# Mutational analysis of a nanobody designed against an inovirus-type Gp2 protein

The binder covered a largely helical surface of an inovirus-type Gp2 protein from an unclassified *Colwellia*, where exposed hydrophobic side chains lay among charged ones. It was a 114-residue nanobody that used framework residues as well as all three CDR loops. All structures and outcomes described here were computational predictions, and none was tested by experiment.

Target sequence (possibly one domain of the protein): MSFKEGRNKKIMVKIFDQLFQMLRRYSKVFAIRFDLRFCLETYNNKMISKFRDRLNRRLSKKYKCDIGYVWVREQTESAETSHYHYVLFLNGHKTWKSFGFGKIIDSVCDSLNHFSPYYPKNNGYMIKRDDSKSMQRVIYRLSYLAKNESKGNRPRGVSDYGTSRLKDL

Starting binder sequence: DVQLQESGGGLVQAGGSLRLSCAASGSTSPPYVMGWWRQAPGKEREFVARILLDGDTGLADSVKGRFTISIDSAENTLALQMNRLKPEDTAVYYCFAILRGMYWGQGTQVTVSS

A model of the two together, with the target as the first chain:
Amino acid sequence: MSFKEGRNKKIMVKIFDQLFQMLRRYSKVFAIRFDLRFCLETYNNKMISKFRDRLNRRLSKKYKCDIGYVWVREQTESAETSHYHYVLFLNGHKTWKSFGFGKIIDSVCDSLNHFSPYYPKNNGYMIKRDDSKSMQRVIYRLSYLAKNESKGNRPRGVSDYGTSRLKDL
Amino acid sequence: DVQLQESGGGLVQAGGSLRLSCAASGSTSPPYVMGWWRQAPGKEREFVARILLDGDTGLADSVKGRFTISIDSAENTLALQMNRLKPEDTAVYYCFAILRGMYWGQGTQVTVSS
Repeated sequence: MSFKEGRNKKIMVKIFDQLFQMLRRYSKVFAIRFDLRFCLETYNNKMISKFRDRLNRRLSKKYKCDIGYVWVREQTESAETSHYHYVLFLNGHKTWKSFGFGKIIDSVCDSLNHFSPYYPKNNGYMIKRDDSKSMQRVIYRLSYLAKNESKGNRPRGVSDYGTSRLKDL
Repeated sequence: DVQLQESGGGLVQAGGSLRLSCAASGSTSPPYVMGWWRQAPGKEREFVARILLDGDTGLADSVKGRFTISIDSAENTLALQMNRLKPEDTAVYYCFAILRGMYWGQGTQVTVSS
């Protein structure tokens, strides 16, 4: 197995484990896809971790649920810009539309310098345990996160993805 | 395209053991997640155990220490070893898998008598 193929599989396993952990907690899970650009040269995950922490704090306060997430980093060859493909998983009984998430994400970006969000069209997905079509649709969309690859130099030991660590109950 | 078939269910006395198996067919790729849910009469399905493609396992708190999940790579079958069974473990046990979608088996009945 090539390094590229093994990394892609590893990221897919993490994405599906975190979606699964949310589905064992909630019979409906709302998934939100967005992209995030960081416009300073960086070789570590400090700033994306700050973004994640502030975002999760705001979401936990508003929706009062466990928060699942995965981000995958893509850098230019010069590492001048980092691009993050981000997915959030929330309790689908508490939220069911993308409405309002943009404002929260914008606010977190404004509280940190150099982040620029992008919201793909139709970026919200409701997933139900007993609805195979809802699952198939989401799996298809999430597979694209694992296919992205950084083209820049990455310092040894710095991961190009991050996930929530929701535990089995 | 993926079909899951459970086996190994039955009637057992409390304290006994059973081993459930789940055979997967119709796919050449291994699933990213496989595992077991169960449904007792009048209740919602509940998580029991899962195993990831990288071998990581997780179990519900109610079955930790009693149940073990594994994959037999030679037979490409999922197994659930259930020890020290209790009447509250009585349920239909469903195999599931996540690959290009979420797939469910038809279920196998486990009945634990006092």

Residues are numbered sequentially along each chain, without an antibody numbering scheme. Initially, binder Y32, V33 and I98 lay against target F16, while binder W37, F47, R50 and F96 gathered around target F20. Each variant was built from and compared with the template, the best design up to that point.

## 1. Y32A, F96W and G101E

When the binder underwent Y32A, F96W and G101E, its complex with the target was predicted to form far less readily. In the template, CDR1 residue Y32 rested on target M12 and F16. In CDR3, F96 met target F20, and G101 grazed target M135, Q136 and I139. The variant could not be placed reliably. Lost aromatic packing or crowding may have contributed, but the mutations were not separated.

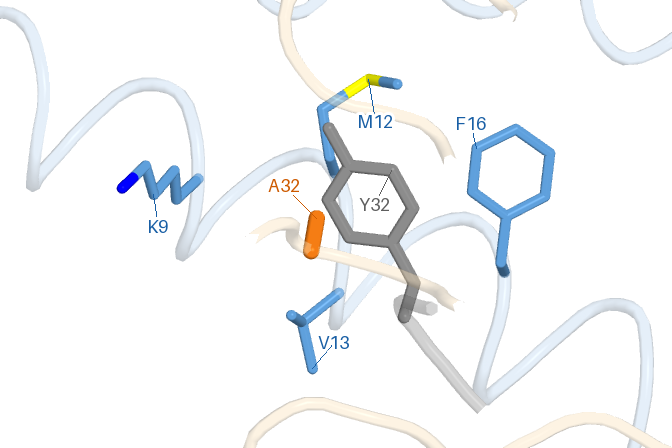
Binder Y32A, with the old side chain in gray, the new one in orange, and target K9, M12, V13 and F16 in blue. Throughout, dashed lines are the polar contacts of just the one model drawn; some don't hold up in repeat predictions, and the text doesn't count them.

## 2. I98V

The I98V variant was predicted to bind the target worse. This CDR3 position lay against target F16 both before and after, so the contacts alone did not explain the loss. Valine is one carbon smaller and may have filled the space beside the ring less completely.

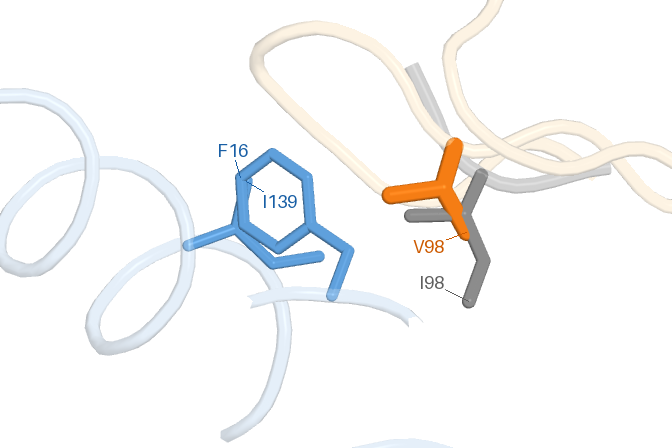
Binder I98V with target F16 and I139.

## 3. L52W, D54S and G101S

Together, L52W, D54S and G101S made modelled binding far worse. In CDR2, L52 had rested on target V13 and D17, while D54 only brushed V13; G101 in CDR3 had also made only light contact. No dependable pose emerged, leaving the cause uncertain, although tryptophan may have been too bulky for the leucine's place against the helix.

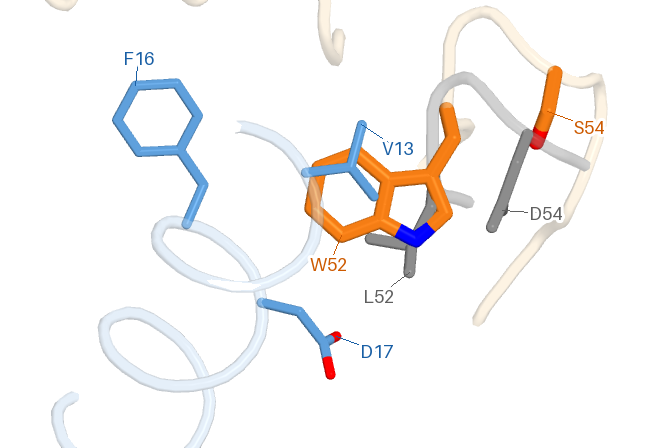
Binder L52W and D54S with target V13, F16 and D17.

## 4. R50I, T57L and G58P

Our model suggested that R50I, T57L and G58P, all in CDR2, greatly hindered recognition of the target. Binder R50 had formed salt bridges with target D17 and D168 and lain against F20, whereas binder T57 and G58 only skimmed D168. The variant's position on the target was unresolved. Isoleucine cannot pair with an acid, and proline may have distorted the backbone.

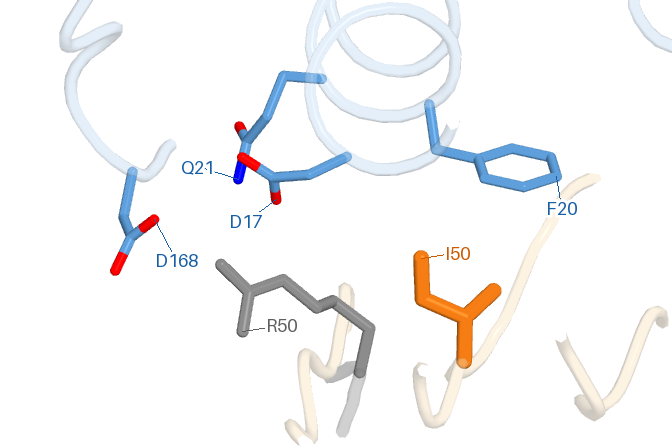
Binder R50I with target D17, F20, Q21 and D168.

## 5. R100N

The binder was modified by R100N, and its predicted affinity rose. In CDR3, the arginine had only grazed target Q136 and I139, whereas the asparagine settled against target M1. Removing a long, charged side chain that had no salt bridge to the target may have helped. This variant became the template.

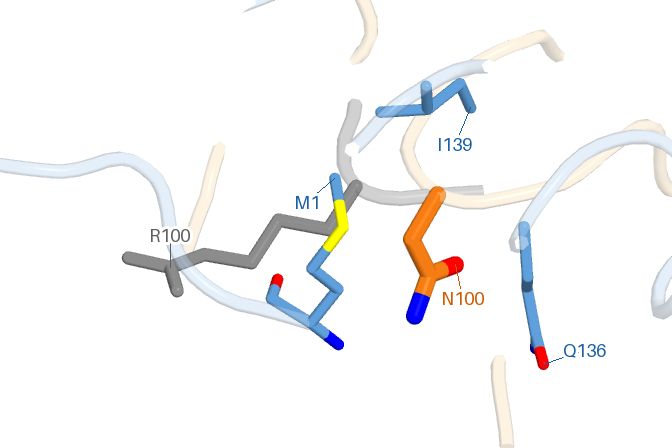
Binder R100N with target M1, Q136 and I139.

## 6. R50N, L52R and L99V

With R50N, L52R and L99V, the complex was expected to form far less readily. Binder N50 stayed against target F20, and binder R52 took over the salt bridges to target D17 and D168. V99 in CDR3 made no lasting contact. Binder Y103 gained a hydrogen bond to target Q136, but binder V33 left target F16. Relocating the salt bridges within CDR2 was evidently not enough to sustain this combination.

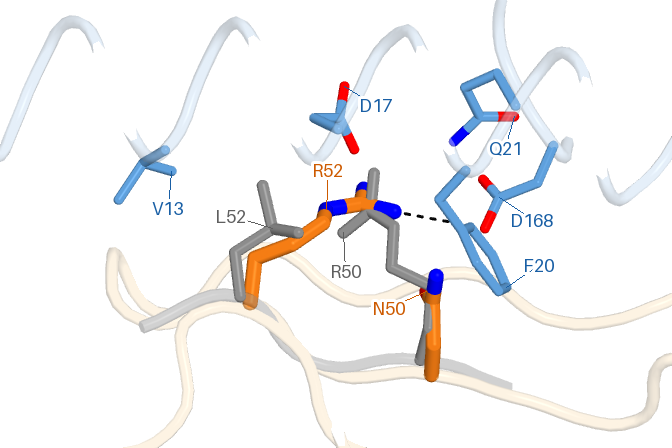
Binder R50N and L52R with target V13, D17, F20 and D168.

## 7. Y32H, L52A and L99N

The variant carrying Y32H, L52A and L99N was computed to bind worse, and its pose shifted. Binder Y32 had covered target F3, M12, V13 and F16, whereas histidine met K9 and M12. Binder A52 and N99 only brushed target V13 and M12, respectively. Among other rearrangements, framework E44 gained a salt bridge to target R129, while framework F47 left target F20. Smaller side chains at binder positions 32 and 52 may have loosened the fit along the helix.

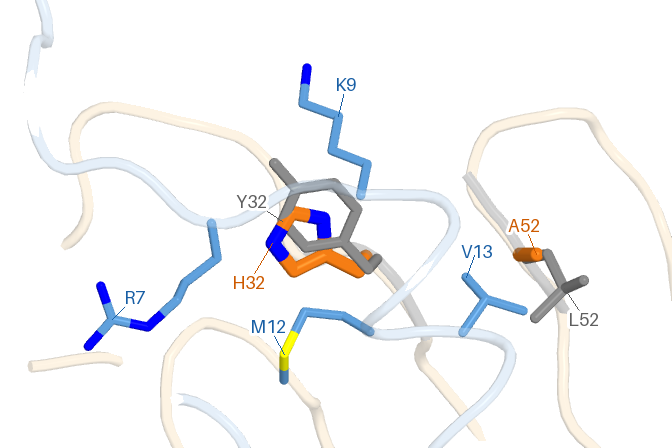
Binder Y32H and L52A with target R7, K9, M12 and V13, the old binder superposed on the new pose.

## 8. M102F

M102F made the binder's predicted binding worse. At this CDR3 position, phenylalanine retained the backbone hydrogen bond to target S132 and the packing against M135, but lost methionine's contact with target R129. A flexible chain probably followed this surface better than a rigid ring did.

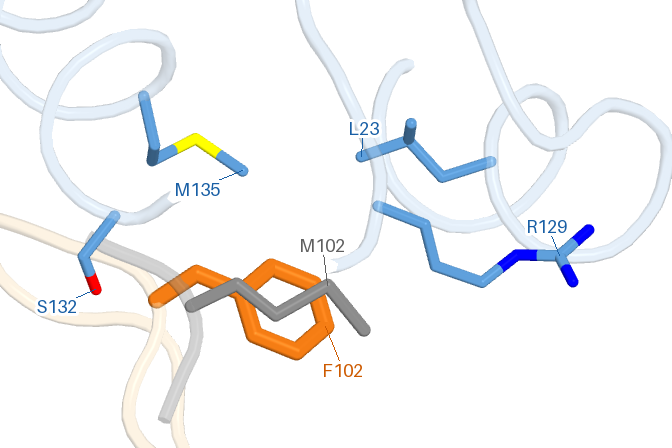
Binder M102F with target L23, R129, S132 and M135.

## 9. L99D

Our model suggested that L99D enhanced recognition of the target. The CDR3 leucine had scarcely reached target I139, whereas aspartate formed a salt bridge with target K4. That lysine also gained a hydrogen bond from binder S29 and packing from binder Y32, while binder I98 replaced M102 against target M135. The gain plausibly came from exchanging an underused hydrophobic group for a complementary charge. L99D was carried forward alongside N100.

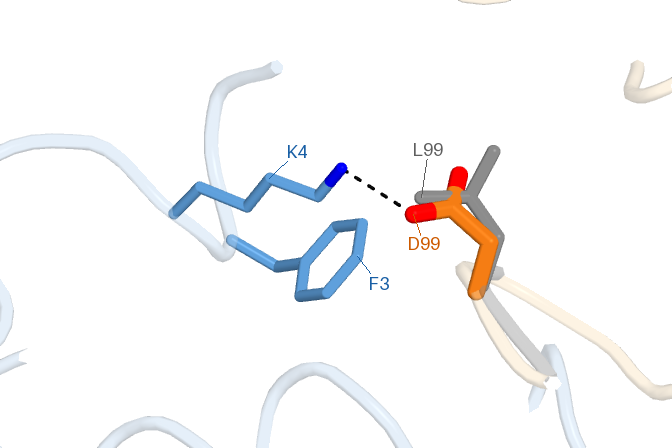
Binder L99D with target F3 and K4.

## 10. M34Q, G58L and N100Y

After M34Q, G58L and N100Y were introduced, computed affinity rose. In CDR3, Y100 kept asparagine's contact with target F3, and its larger ring also reached target Q136 and I139. In CDR2, position 58 exchanged a glancing contact with target D168 for light ones with Q21, R24 and K167. CDR1 position 34 had no stable target contact before or after.

Binder M102 regained target M135, and framework W104 gained a hydrogen bond to the backbone of target R129. Binder F47, R50 and D61 lost their contacts with the target's terminal D168 and L169. This comparison could not apportion the benefit, and all three mutations entered the template.

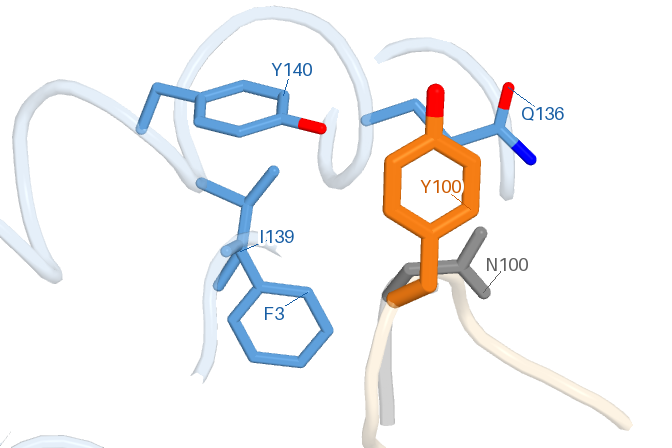
Binder N100Y with target F3, Q136, I139 and Y140.

## 11. R50T

When the binder underwent R50T, the complex was predicted to form less readily. Threonine remained against target F20 but could not keep the salt bridge to D17, and binder Y100 lost target I139. This single mutation suggested that arginine's charge and reach mattered, consistent with the earlier combinations containing R50I and R50N.

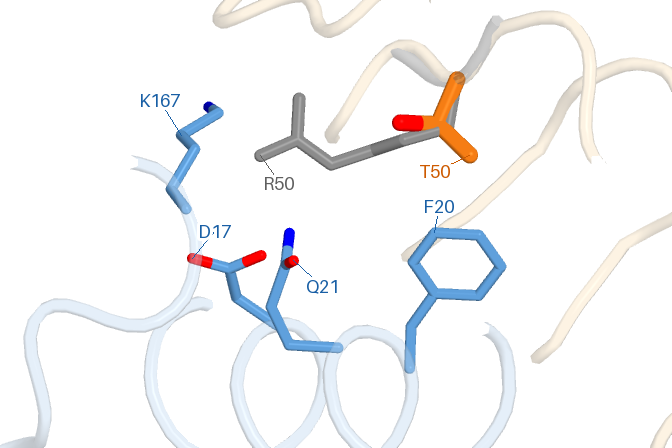
Binder R50T with target D17, F20, Q21 and K167.

## 12. G101H

The G101H variant was expected to bind worse. Histidine pressed against target S132, M135 and Q136, which glycine had only skimmed, and binder L53 gained target V13. However, the CDR3 neighbours I98, Y100 and M102 lost target M135, I139 and R129, respectively. The added bulk seemed to make its own contacts at the expense of the surrounding loop.

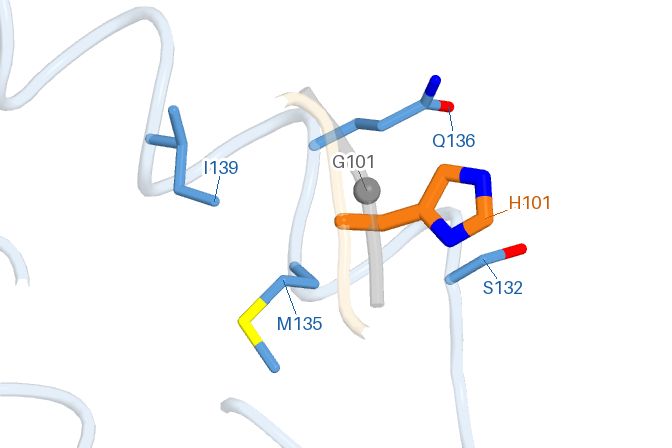
Binder G101H with target S132, M135, Q136 and I139.

## 13. D56F

D56F left modelled binding about the same. The CDR2 aspartate had formed a salt bridge with target K167, while phenylalanine found no steady partner. That bridge apparently contributed little, perhaps because water competed for both charges. The template kept D56.

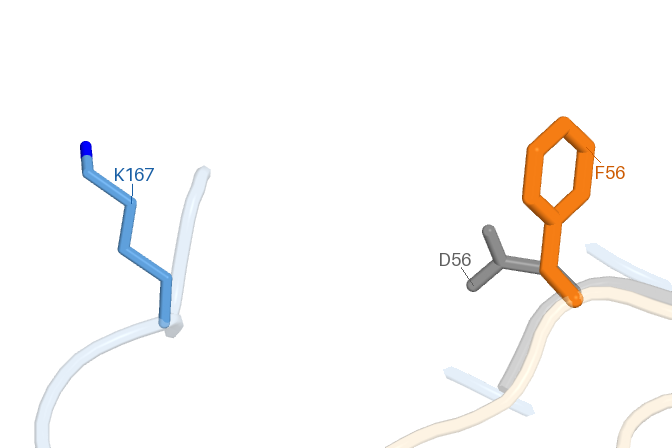
Binder D56F with target K167.

## 14. L58G

Our model suggested that L58G hindered recognition of the target. Restoring glycine replaced light contacts with target Q21, R24 and K167 by a marginal one with D168. This reversal isolated one mutation from variant 10 and supported a contribution from leucine. Such faint contacts did not clearly explain it; leucine may also have steadied the local backbone.

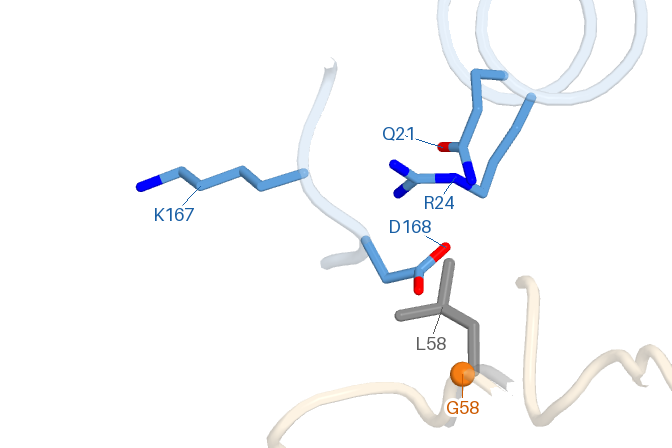
Binder L58G with target Q21, R24, K167 and D168.

## 15. D54Y, D56F and I98F

The binder was modified by D54Y, D56F and I98F, and its predicted affinity fell sharply. Binder Y54 spread over target K9, K10 and V13, while binder F56 again lacked the bridge to target K167. Binder F98 kept target F16 and F20 but exchanged M135 for L19 and I139. Binder Y32 and W37 lost target F3 and R129, respectively, and binder L53 moved from target K9 to V13. Because D56F alone had been neutral, the other new rings were likelier causes, possibly through crowding.

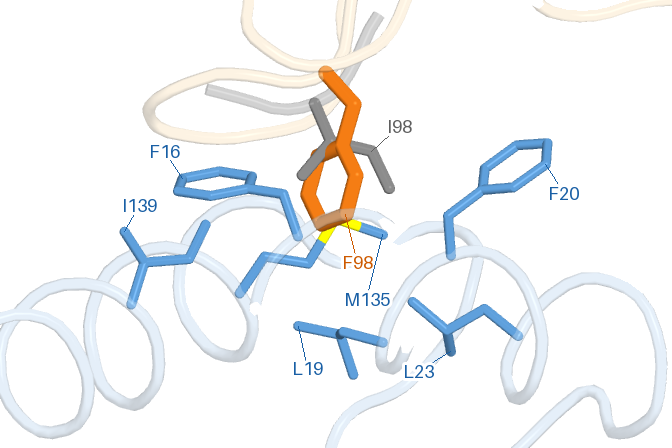
Binder I98F with target F16, L19, F20, M135 and I139.

## 16. P30I, D56G and D99L

With P30I, D56G and D99L, the complex was computed to form less readily. I30 in CDR1 lost proline's slight contact with target K4, and binder G56 could not pair with target K167. Binder L99 gave up the salt bridge to target K4 and only grazed F3, F16 and I139. Binder S29 and Y32 also released K4, and binder I98 left target M135, although binder L53 and Y100 gained target V13 and M1. The losses mirrored the gains in variant 9, implicating D99L without isolating it.

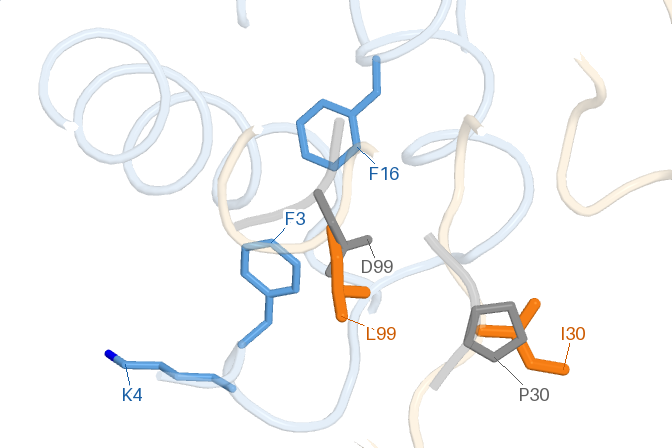
Binder D99L and P30I with target F3, K4 and F16.

## The final design

Variant 10 was the best overall and was predicted to bind far better than the starting design, with a confidently modelled interface. Relative to the start, it carried M34Q, G58L, L99D and R100Y.

Final binder sequence: DVQLQESGGGLVQAGGSLRLSCAASGSTSPPYVQGWWRQAPGKEREFVARILLDGDTLLADSVKGRFTISIDSAENTLALQMNRLKPEDTAVYYCFAIDYGMYWGQGTQVTVSS

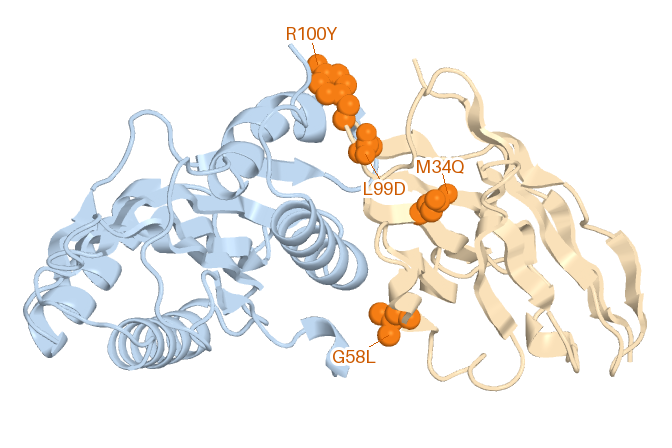
The final complex, with the target in pale blue, the binder in pale orange, and side chains that differ from the start as orange spheres.

## What the target wanted from a binder

The predictions favored close hydrophobic packing around target F16 and F20, supplied by binder Y32, V33, F47, F96 and I98. Size appeared to matter at binder position 98, where isoleucine outperformed valine and a combination containing phenylalanine fared poorly. Nearby, flexible binder M102 and framework W37 and W104 engaged target R129.

Around this core, the predictions favored arginine at binder position 50 facing target D17, and aspartate at 99 facing target K4, whereas the bridge to target K167 seemed dispensable. Leucine was preferred to glycine at binder position 58, and glycine to histidine at 101. Binder Y100 spanned target F3, Q136 and I139, although its own contribution was never isolated.

The predictions argued against removing the charges at binder positions 50 and 99 or placing rings at 101 and 102. With less certainty, because those mutations came only in combinations, they also argued against shrinking binder Y32 or replacing L52. New contacts were generally a poor exchange when they displaced packing around the core.